The binder covers a patch of UPF0250 protein DIT38_04850, from Burkholderiales, where a face of beta strands meets neighboring loops and a helix. The surface mixes nonpolar side chains with charged ones.

Target sequence: MPIPEPQESLIEFPCEFPIKVMGLRREGFAQEMVTALAELVPDIAAEKIEMRVSKQATYISLTIYVQTHSKAHLDQIYLCLTGHPWVKVVL

Starting nanobody (VHH): QVQLVESGGGLVQAGGSLRLSCAASRSTFPLDTMGWYRQAPGKQRELVADIEYLGDTNYADSVKGRFTIARDNAKNTAYLQMNSLKPEDTAVYYCNADLRRRGGQNLWGQGTQVTVSS

The predicted pose of the binder on its target:
């Protein structure tokens, strides 16, 4: 087998997990994502957010380092972000 | 099992063109950066080009202006258009993709040979 198949559960919880979320460039994108996550991941500090704008300045990409305590918790975070109208993709 | 399937390599005369494709089989998750590396005999594997999910590209200086990378996110597929090929482009070309979700995984294709004759 050339590469072991990670089944999703190679993640040991609790852990800080870097979630990358992208959307159209707009003022307040980072704050909106933090607000959307507030009940799942309260008190996300500013230093836990890395922001990058695409070369043509059309999109914003955030990497948010979220504290996760279980697979179910991480799944809820992904669902919350993917369902947000400002979000184009969560990686 | 997500696998990268490469196609489009072969033998071509200098000045010619080839188009490489790299598709992710049966992936239900989006891939982040996709790209190609190449390795000629006796040399280190080097980045040729990559493309981020939303379209930002990077190219090696040696291929800038001759190669163009693109992606189709609906198909989880990347394409490398190689024009004005030179004998020094001869190498095995490997597709690479970043599968970040649920622990992350850096995927590699098995490689496709590109040979440019003078």
């Amino acid at each position: 087998m050339p590469i072991p198949e990670p089944q999703e559960s190679l993640i040991e919880f609790p852990c800080e997990f870097p979630i990358k979320v992208m959307g159209l460039r707009r003022e307040g994108f980072a704050q909106e994502m933090v607000t959307a996550l507030a009940e799942l991941v309260p008190d996300i500090a500013a230093e836990k957010i890395e922001m990058r704008v695409s070369k043509q300045a059309t999109y914003i990409s955030l990497t948010i380092y979220v504290q996760t305590h279980s697979k179910a918790h991480l799944d809820q975070i992904y669902l919350c972000l993917t369902g947000h109208p400002w979000v184009k993709v969560v990686l | 099992q997500v696998q990268l399937v490469e196609s489009g390599g072969g033998l071509v005369q200098a000045g010619g063109s080839l188009r490489l494709s790299c598709a992710a089989s049966r992936s239900t998750f989006p891939l982040d950066t996709m790209g190609w590396y190449r390795q000629a005999p006796g040399k280190q594997r080097e980045l040729v080009a990559d493309i981020e999910y939303l379209g930002d590209t990077n190219y090696a200086d040696s291929v800038k202006g001759r190669f163009t990378i693109a992606r189709d996110n609906a198909k989880n597929t990347a394409y490398l258009q190689m024009n004005s090929l030179k004998p020094e482009d001869t190498a095995v070309y490997y597709c690479n993709a970043d599968l970040r979700r649920r622990g992350g995984q850096n995927l590699w294709g098995q490689g496709t040979q590109v040979t440019v004759s003078s």

Residues are numbered sequentially along each chain, not by an antibody scheme. All structures and binding changes here are computed, not measured. Each design mutates the template, the best binder so far, and is compared with it. Residues belong to the binder unless marked as the target's.

## Design 1: three charges

Problem: Asp56 pairs with target Arg52 and touches target Ser54 and Lys55. Arg100 rests on target Lys20 and Leu91, while Arg102 pairs with target Asp75 near the like-charged Lys71. What does Asp56Gln + Arg100Ile + Arg102Phe do?

Solution: Predicted binding is weaker. The binder repositions, Gln56 only grazes target Lys55, and Ile100 and Phe102 meet target Pro18 and Pro6, respectively. Losing two salt bridges may outweigh the new packing.

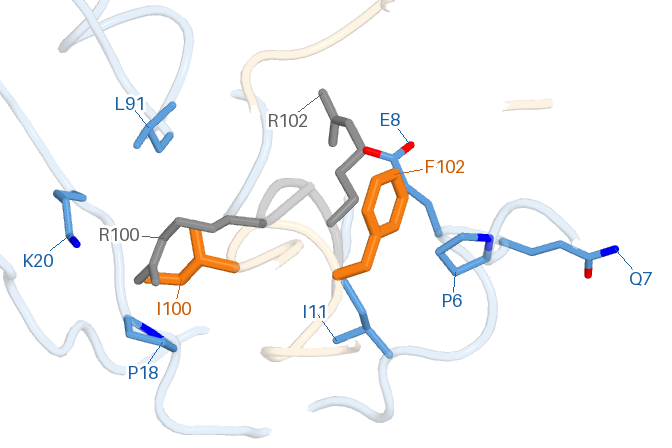
Arg100Ile and Arg102Phe near target Pro6, Pro18, Lys20 and Leu91, with old side chains gray, new ones orange and target residues blue. Each close-up shows one of several predicted models, with close polar atoms joined by dashes; the text follows the consensus of the predictions, so the two can differ.

## Design 2: nonpolar side chains

Problem: Leu54 in CDR2 lies against target Met22 and Tyr59. In CDR3, Leu99 has no stable contact and Arg100 touches target Lys20 and Leu91. How does Leu54Phe + Leu99Ile + Arg100Leu fare?

Solution: Predicted binding is stronger, and this becomes the template. Phe54 keeps leucine's partners and adds target Lys88 and Val89, though Tyr53 loses target Met22. Leu100 retains arginine's contacts, and Ile99 stays uninvolved. Wider aromatic coverage and less positive charge beside target Lys20 could both help.

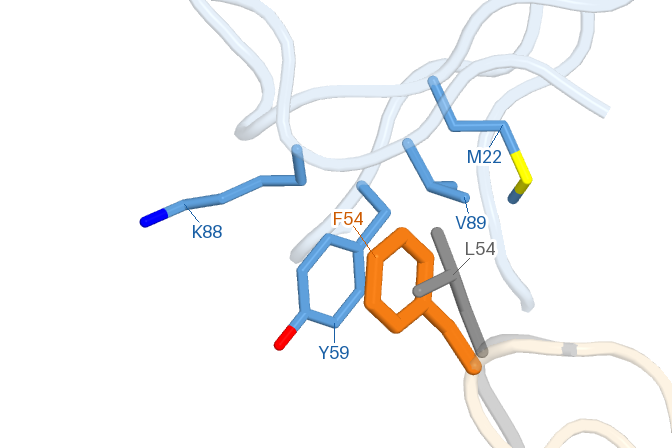
Leu54Phe with target Met22, Tyr59, Lys88 and Val89.

## Design 3: all three CDRs

Problem: Asp32 in CDR1 forms a salt bridge with target Lys20 and touches target Leu91. Phe54 covers the patch around target Met22, and Gly103 brushes target Ile11 and Phe17. What follows from Asp32Phe + Phe54His + Gly103Ala?

Solution: Predicted binding is much weaker, and the model cannot place the binder reliably. Removing a charge pair while making position 54 more polar is a plausible cause.

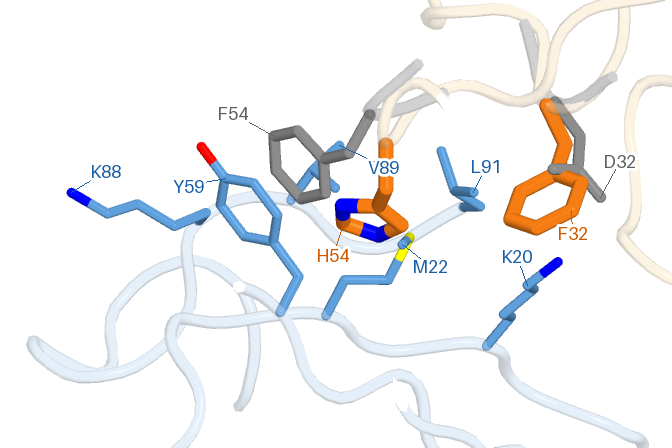
Phe54His and Asp32Phe, overlaid on the template's pose, near target Lys20, Met22 and Tyr59.

## Design 4: moving aromatics

Problem: Leu31 grazes target Leu91, Tyr53 lies on target Val89 and Leu91, and Arg102 pairs with target Asp75. What about Leu31Phe + Tyr53Lys + Arg102Tyr?

Solution: The result is far weaker predicted binding, with no dependable arrangement of the complex. Lysine may suit Tyr53's nonpolar partners poorly, though it is not tested alone.

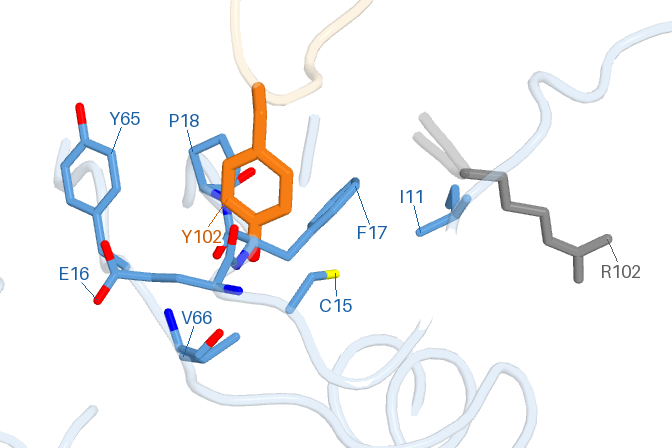
Arg102Tyr, overlaid on the template's pose, near target Ile11, Phe17 and Pro18.

## Design 5: redistributing bulk

Problem: Phe54 spans target Met22, Tyr59, Lys88 and Val89. Arg101 touches target Tyr78 and hydrogen-bonds to the target's Val90 backbone, while Gly103 skims target Ile11 and Phe17. What happens with Phe54Thr + Arg101Pro + Gly103Trp?

Solution: Predicted binding weakens sharply. Thr54 gains target Ser54 but loses Lys88 and Val89, Pro101 meets target Phe17, and Trp103 lies along target Pro6 to Glu8. Tyr53 trades target Leu91 for Met22, and Leu100 leaves target Lys20. New loop contacts apparently cannot replace those lost on the strands and helix.

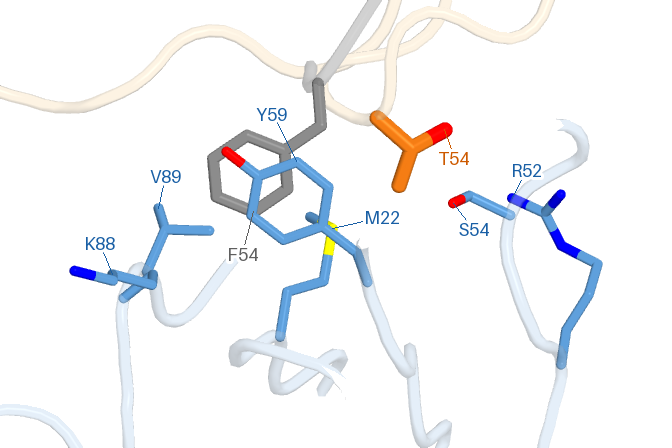
Phe54Thr with target Met22, Ser54, Tyr59, Lys88 and Val89.

## Design 6: positive charge in CDR1

Problem: Leu31, Asp32 and Leu100 all border target Leu91, and the last two also contact target Lys20. How does Leu31Lys + Asp32Arg + Leu100Met compare?

Solution: Predicted binding is much weaker, and the docking is uncertain. Arg32 would replace attraction to target Lys20 with repulsion, which may contribute.

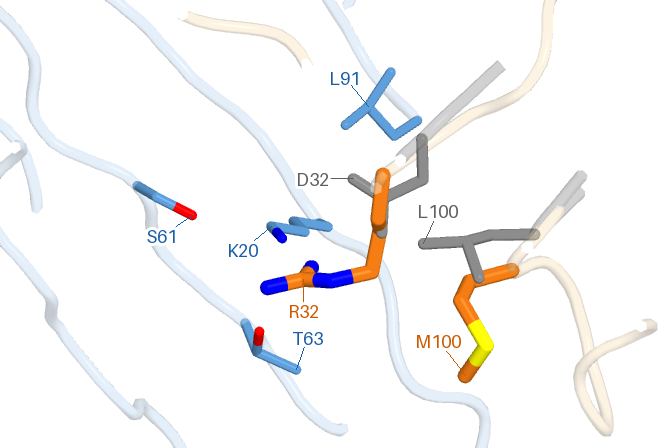
Leu100Met and Asp32Arg, overlaid on the template's pose, near target Lys20 and Leu91.

## Design 7: smaller side chains

Problem: Asp32 and Leu100 contact target Lys20 and Leu91, and Phe54 covers the target's Met22 patch. What comes of Asp32Gly + Phe54Thr + Leu100Val?

Solution: A large drop in predicted binding follows, without a trustworthy placement. Shrinking all three probably sacrifices packing as well as the salt bridge.

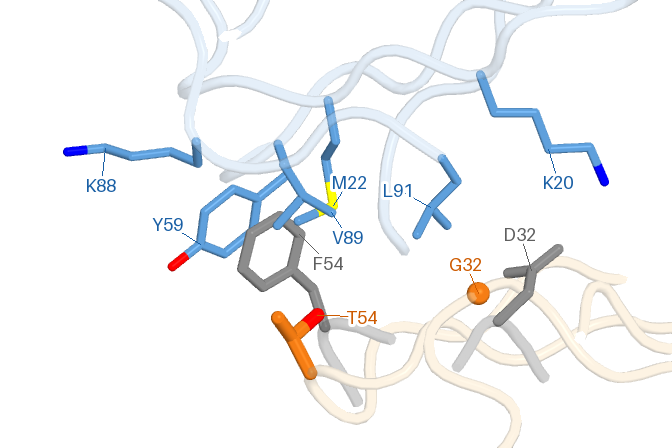
Phe54Thr and Asp32Gly near target Lys20, Met22, Tyr59 and Leu91.

## Design 8: swapping prolines

Problem: Pro30 touches target Val89, Arg102 sits by target Asp75 and Lys71, and Gly104 has no lasting partner. What does Pro30Lys + Arg102Tyr + Gly104Pro do?

Solution: This design has stronger predicted binding and becomes the template. Lys30 reaches target Val89 and Leu91, and Pro104 meets target Pro18. Tyr102 touches target Pro6, and its backbone hydrogen-bonds to target Ser9. Arg101 gives up its bond to target Val90 and takes over the Asp75 salt bridge.

Keeping that charge pair without the repulsion from target Lys71 may help, as may a stiffer CDR3. Design 4 also carries Tyr102, so its companion mutations or its setting evidently matter.

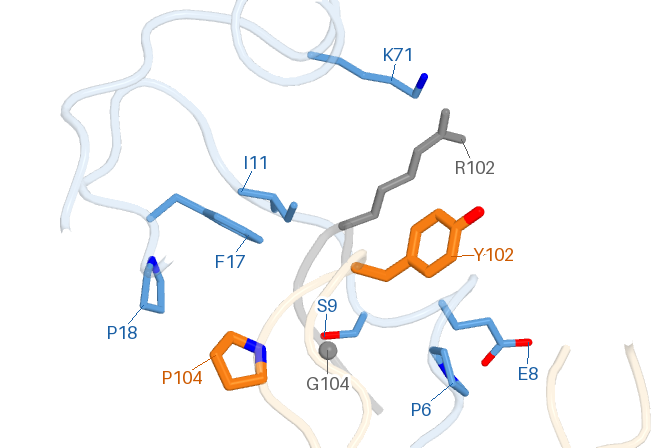
Arg102Tyr and Gly104Pro with target Pro6, Ser9, Pro18 and Lys71.

## Design 9: position 52

Problem: Glu52 forms a salt bridge with target Arg52. What is the effect of Glu52Met?

Solution: Predicted binding gets weaker. Met52 still touches the arginine but cannot complement its charge, suggesting that contact alone is insufficient here.

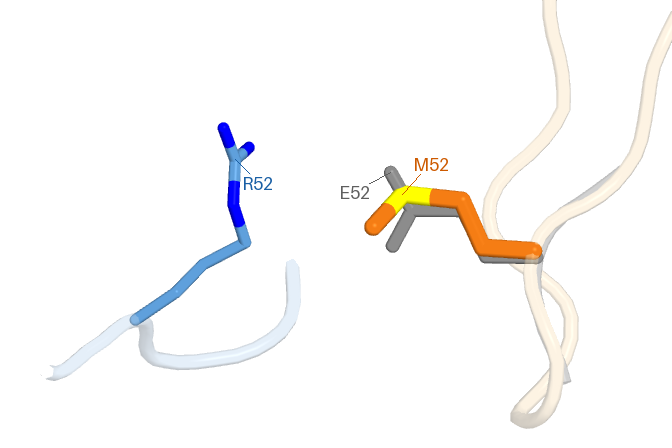
Glu52Met beside target Arg52.

## Design 10: position 102

Problem: Tyr102 contacts target Pro6 and, through its backbone, target Ser9. How does Tyr102Leu fare?

Solution: Predicted binding grows stronger, and Leu102 joins the template. It rests against target Glu8 instead. Leucine may fit this loop more comfortably, but the contacts do not clearly explain the gain.

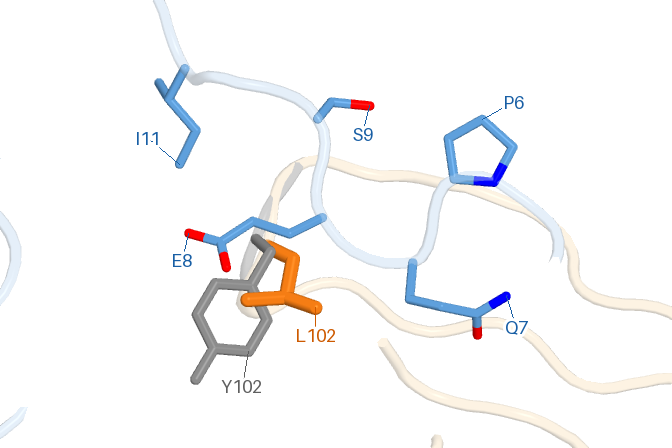
Tyr102Leu beside target Pro6, Glu8 and Ser9.

## Design 11: position 31

Problem: Leu31 makes only glancing contact with target Leu91. What happens with Leu31Glu?

Solution: Weaker binding is predicted. Glu31 makes the same faint contact, so the interface offers no clear explanation.

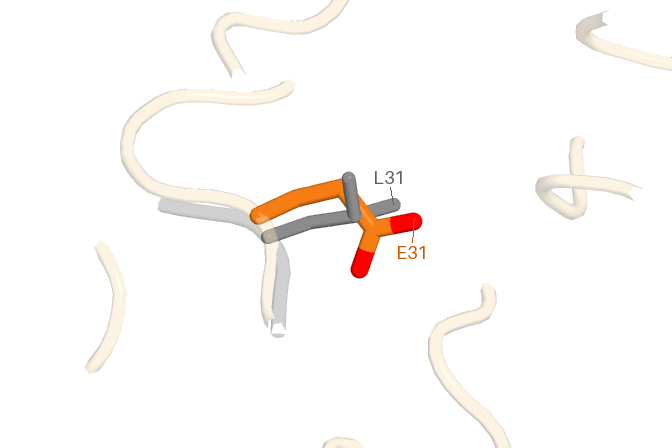
Leu31Glu, with no target residue close enough to draw.

## Design 12: CDR2 and CDR3

Problem: Asn58 hydrogen-bonds to target Lys55, Leu100 touches target Lys20 and Leu91, and Leu102 meets target Glu8. What about Asn58Leu + Leu100Ala + Leu102Phe?

Solution: Predicted binding comes out weaker, and the binder settles differently. Leu58 merely touches target Lys55, Ala100 loses target Leu91, and Phe102 finds target Pro6 and Phe17. Asp50 gains a salt bridge to target Lys55, but those of Glu52 and Arg101 disappear, along with Thr57's hydrogen bond. The exchange appears unfavorable.

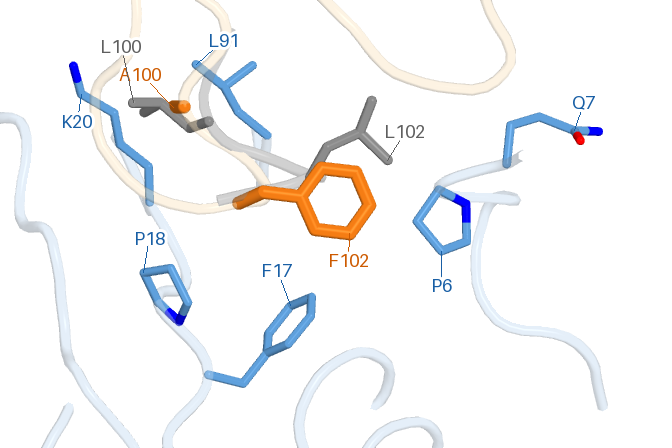
Leu102Phe and Leu100Ala near target Pro6, Phe17, Lys20 and Leu91, with the old binder overlaid on the new pose.

## Design 13: acid to amide

Problem: Asp56 touches target Ser54 and Lys55 and hydrogen-bonds to the latter's backbone. How does Asp56Asn compare?

Solution: Predicted binding is far weaker. Asn56 keeps those contacts, but neighboring Thr57 loses its backbone hydrogen bond to target Lys55. Negative charge probably matters near target Arg52 and Lys55, although the visible change is small for such a loss.

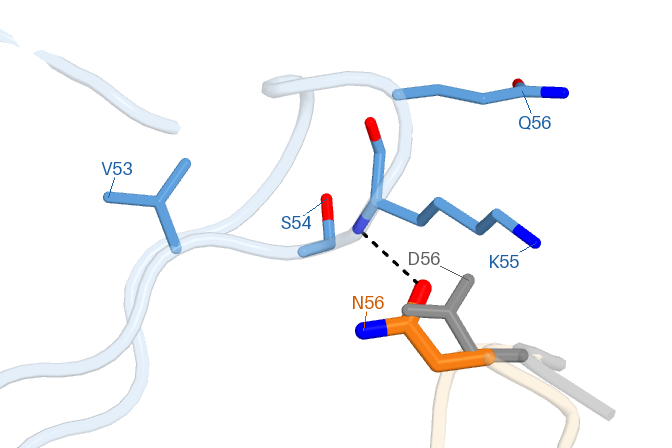
Asp56Asn with target Ser54 and Lys55.

## Design 14: larger side chains

Problem: Tyr53 covers target Val89 and Leu91, Leu102 contacts target Glu8, and Gly103 brushes target Ile11 and Phe17. What does Tyr53Trp + Leu102Met + Gly103Tyr bring?

Solution: It brings much weaker predicted binding. Trp53 adds target Met22 and Tyr103 meets target Leu10, while Met102 only skims its surroundings. Looser packing at 102 or lost glycine flexibility could be responsible; the contacts do not settle it.

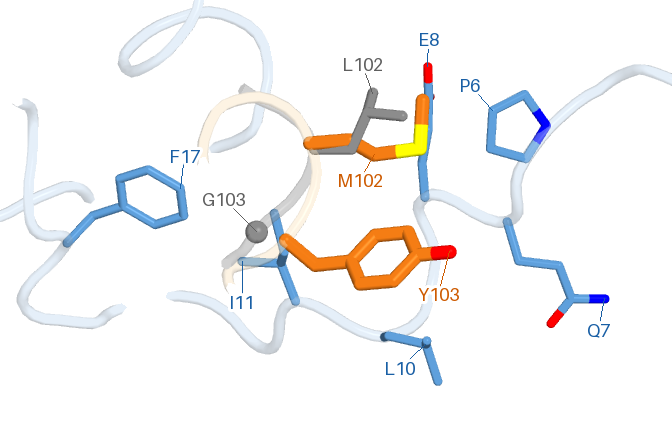
Leu102Met and Gly103Tyr near target Glu8, Leu10, Ile11 and Phe17.

## Design 15: position 100

Problem: Leu100 lies against target Lys20 and Leu91. What is the effect of Leu100Trp?

Solution: Predicted binding is essentially unchanged, and the template keeps leucine. Trp100 retains both partners and adds target Pro18 and Thr63. There seems to be room for a ring here, but little reward.

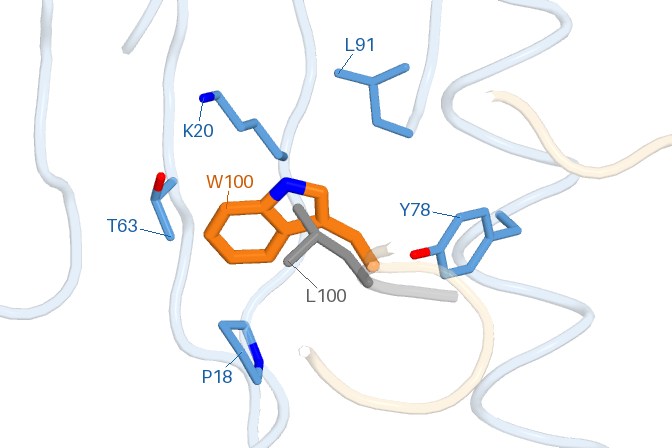
Leu100Trp with target Pro18, Lys20, Thr63 and Leu91.

## Design 16: position 53

Problem: Tyr53 rests on target Val89 and Leu91. How does Tyr53Ser fare?

Solution: Predicted binding becomes much weaker. Ser53 only grazes target Met22 and Leu91, and Phe54's new contact with target Ser61 does not compensate. This single mutation suggests that tyrosine's ring supplies important nonpolar coverage.

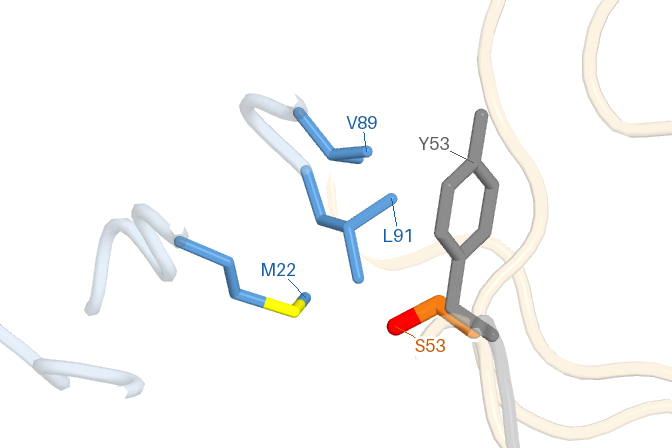
Tyr53Ser near target Met22, Val89 and Leu91.

## Design 17: rings and arginines

Problem: Tyr53 and Phe54 cover the target's strands from Met22 to Leu91, while Arg101 pairs with target Asp75 and leans on target Tyr78. What follows from Tyr53Arg + Phe54Ile + Arg101His?

Solution: Far weaker binding is predicted, and the complex has no reliable geometry. Both CDR2 rings go, and histidine, shorter and usually neutral, is probably a poor partner for target Asp75.

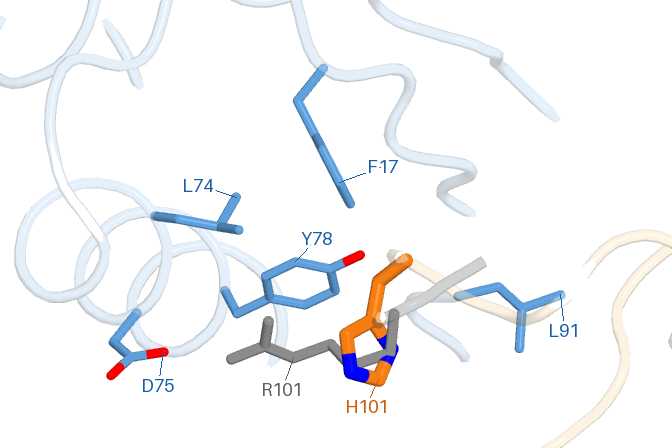
Arg101His near target Leu74, Asp75 and Tyr78.

## Design 18: rings in CDR1

Problem: Lys30 touches target Val89 and Leu91, Asp32 pairs with target Lys20, and Leu102 meets target Glu8. What about Lys30Trp + Asp32Tyr + Leu102Val?

Solution: Predicted binding falls steeply, leaving the binder's position uncertain. Every design replacing Asp32 ends this way, which implicates its salt bridge, though other mutations always accompany it.

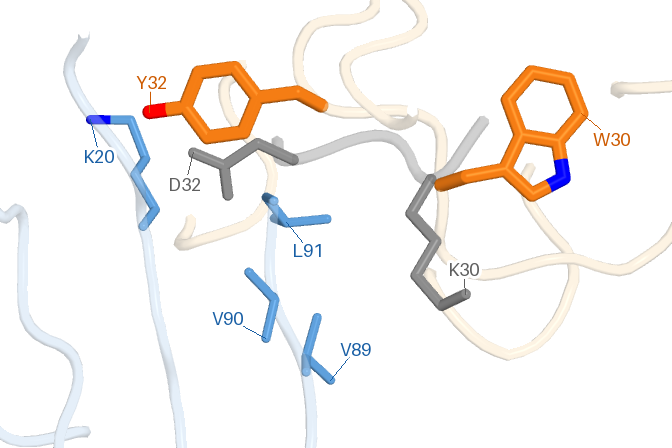
Asp32Tyr and Lys30Trp near target Lys20, Val89 and Leu91.

## Design 19: three CDR2 neighbors

Problem: Glu52 pairs with target Arg52, and Tyr53 and Phe54 flank target Val89. What does Glu52Gly + Tyr53His + Phe54Gln do?

Solution: Predicted binding is much weaker, and no convincing complex emerges. The likely cause is losing a charge pair and nonpolar coverage together.

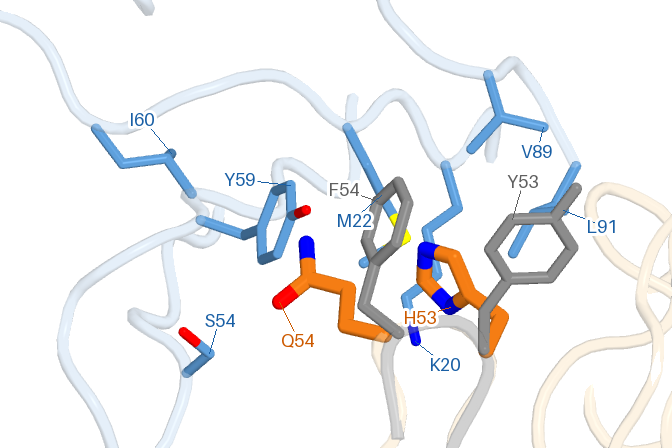
Phe54Gln and Tyr53His, overlaid on the template's pose, near target Met22, Tyr59, Val89 and Leu91.

## What the target wants

Design 10 is the best overall, with a confidently modelled interface and far stronger predicted binding than the start. It carries Pro30Lys + Leu54Phe + Leu99Ile + Arg100Leu + Arg102Leu + Gly104Pro.

Final sequence: QVQLVESGGGLVQAGGSLRLSCAASRSTFKLDTMGWYRQAPGKQRELVADIEYFGDTNYADSVKGRFTIARDNAKNTAYLQMNSLKPEDTAVYYCNADILRLGPQNLWGQGTQVTVSS

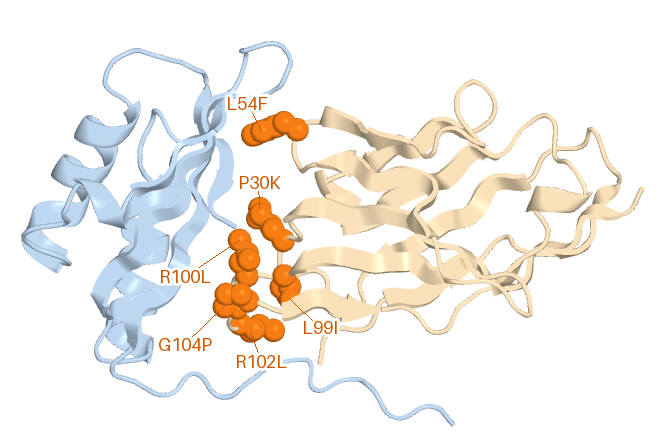
The final complex, with the target pale blue, the binder pale orange and side chains that differ from the start as orange spheres.

The predictions favor aromatic coverage of the target's strands, with Tyr53 on target Val89 and Leu91 and Phe54 extending across target Met22 and Tyr59. Around these rings they favor complementary charges: Asp32 for target Lys20, Glu52 for target Arg52, Asp56 near target Lys55 and Arg101 for target Asp75. Single mutations support positions 52, 53 and 56; the evidence for 32, 54 and 101 comes from combinations.

In CDR3, leucine or tryptophan serves at 100, and leucine outperforms tyrosine at 102. Lys30 and Pro104 add contacts, though their separate contributions are unknown. The predictions argue against neutralizing the interface acids, putting small or polar side chains in place of the CDR2 rings, or placing glutamate at 31. More tentatively, they favor keeping Gly103. Extra bulk and extra contacts do not by themselves strengthen predicted binding.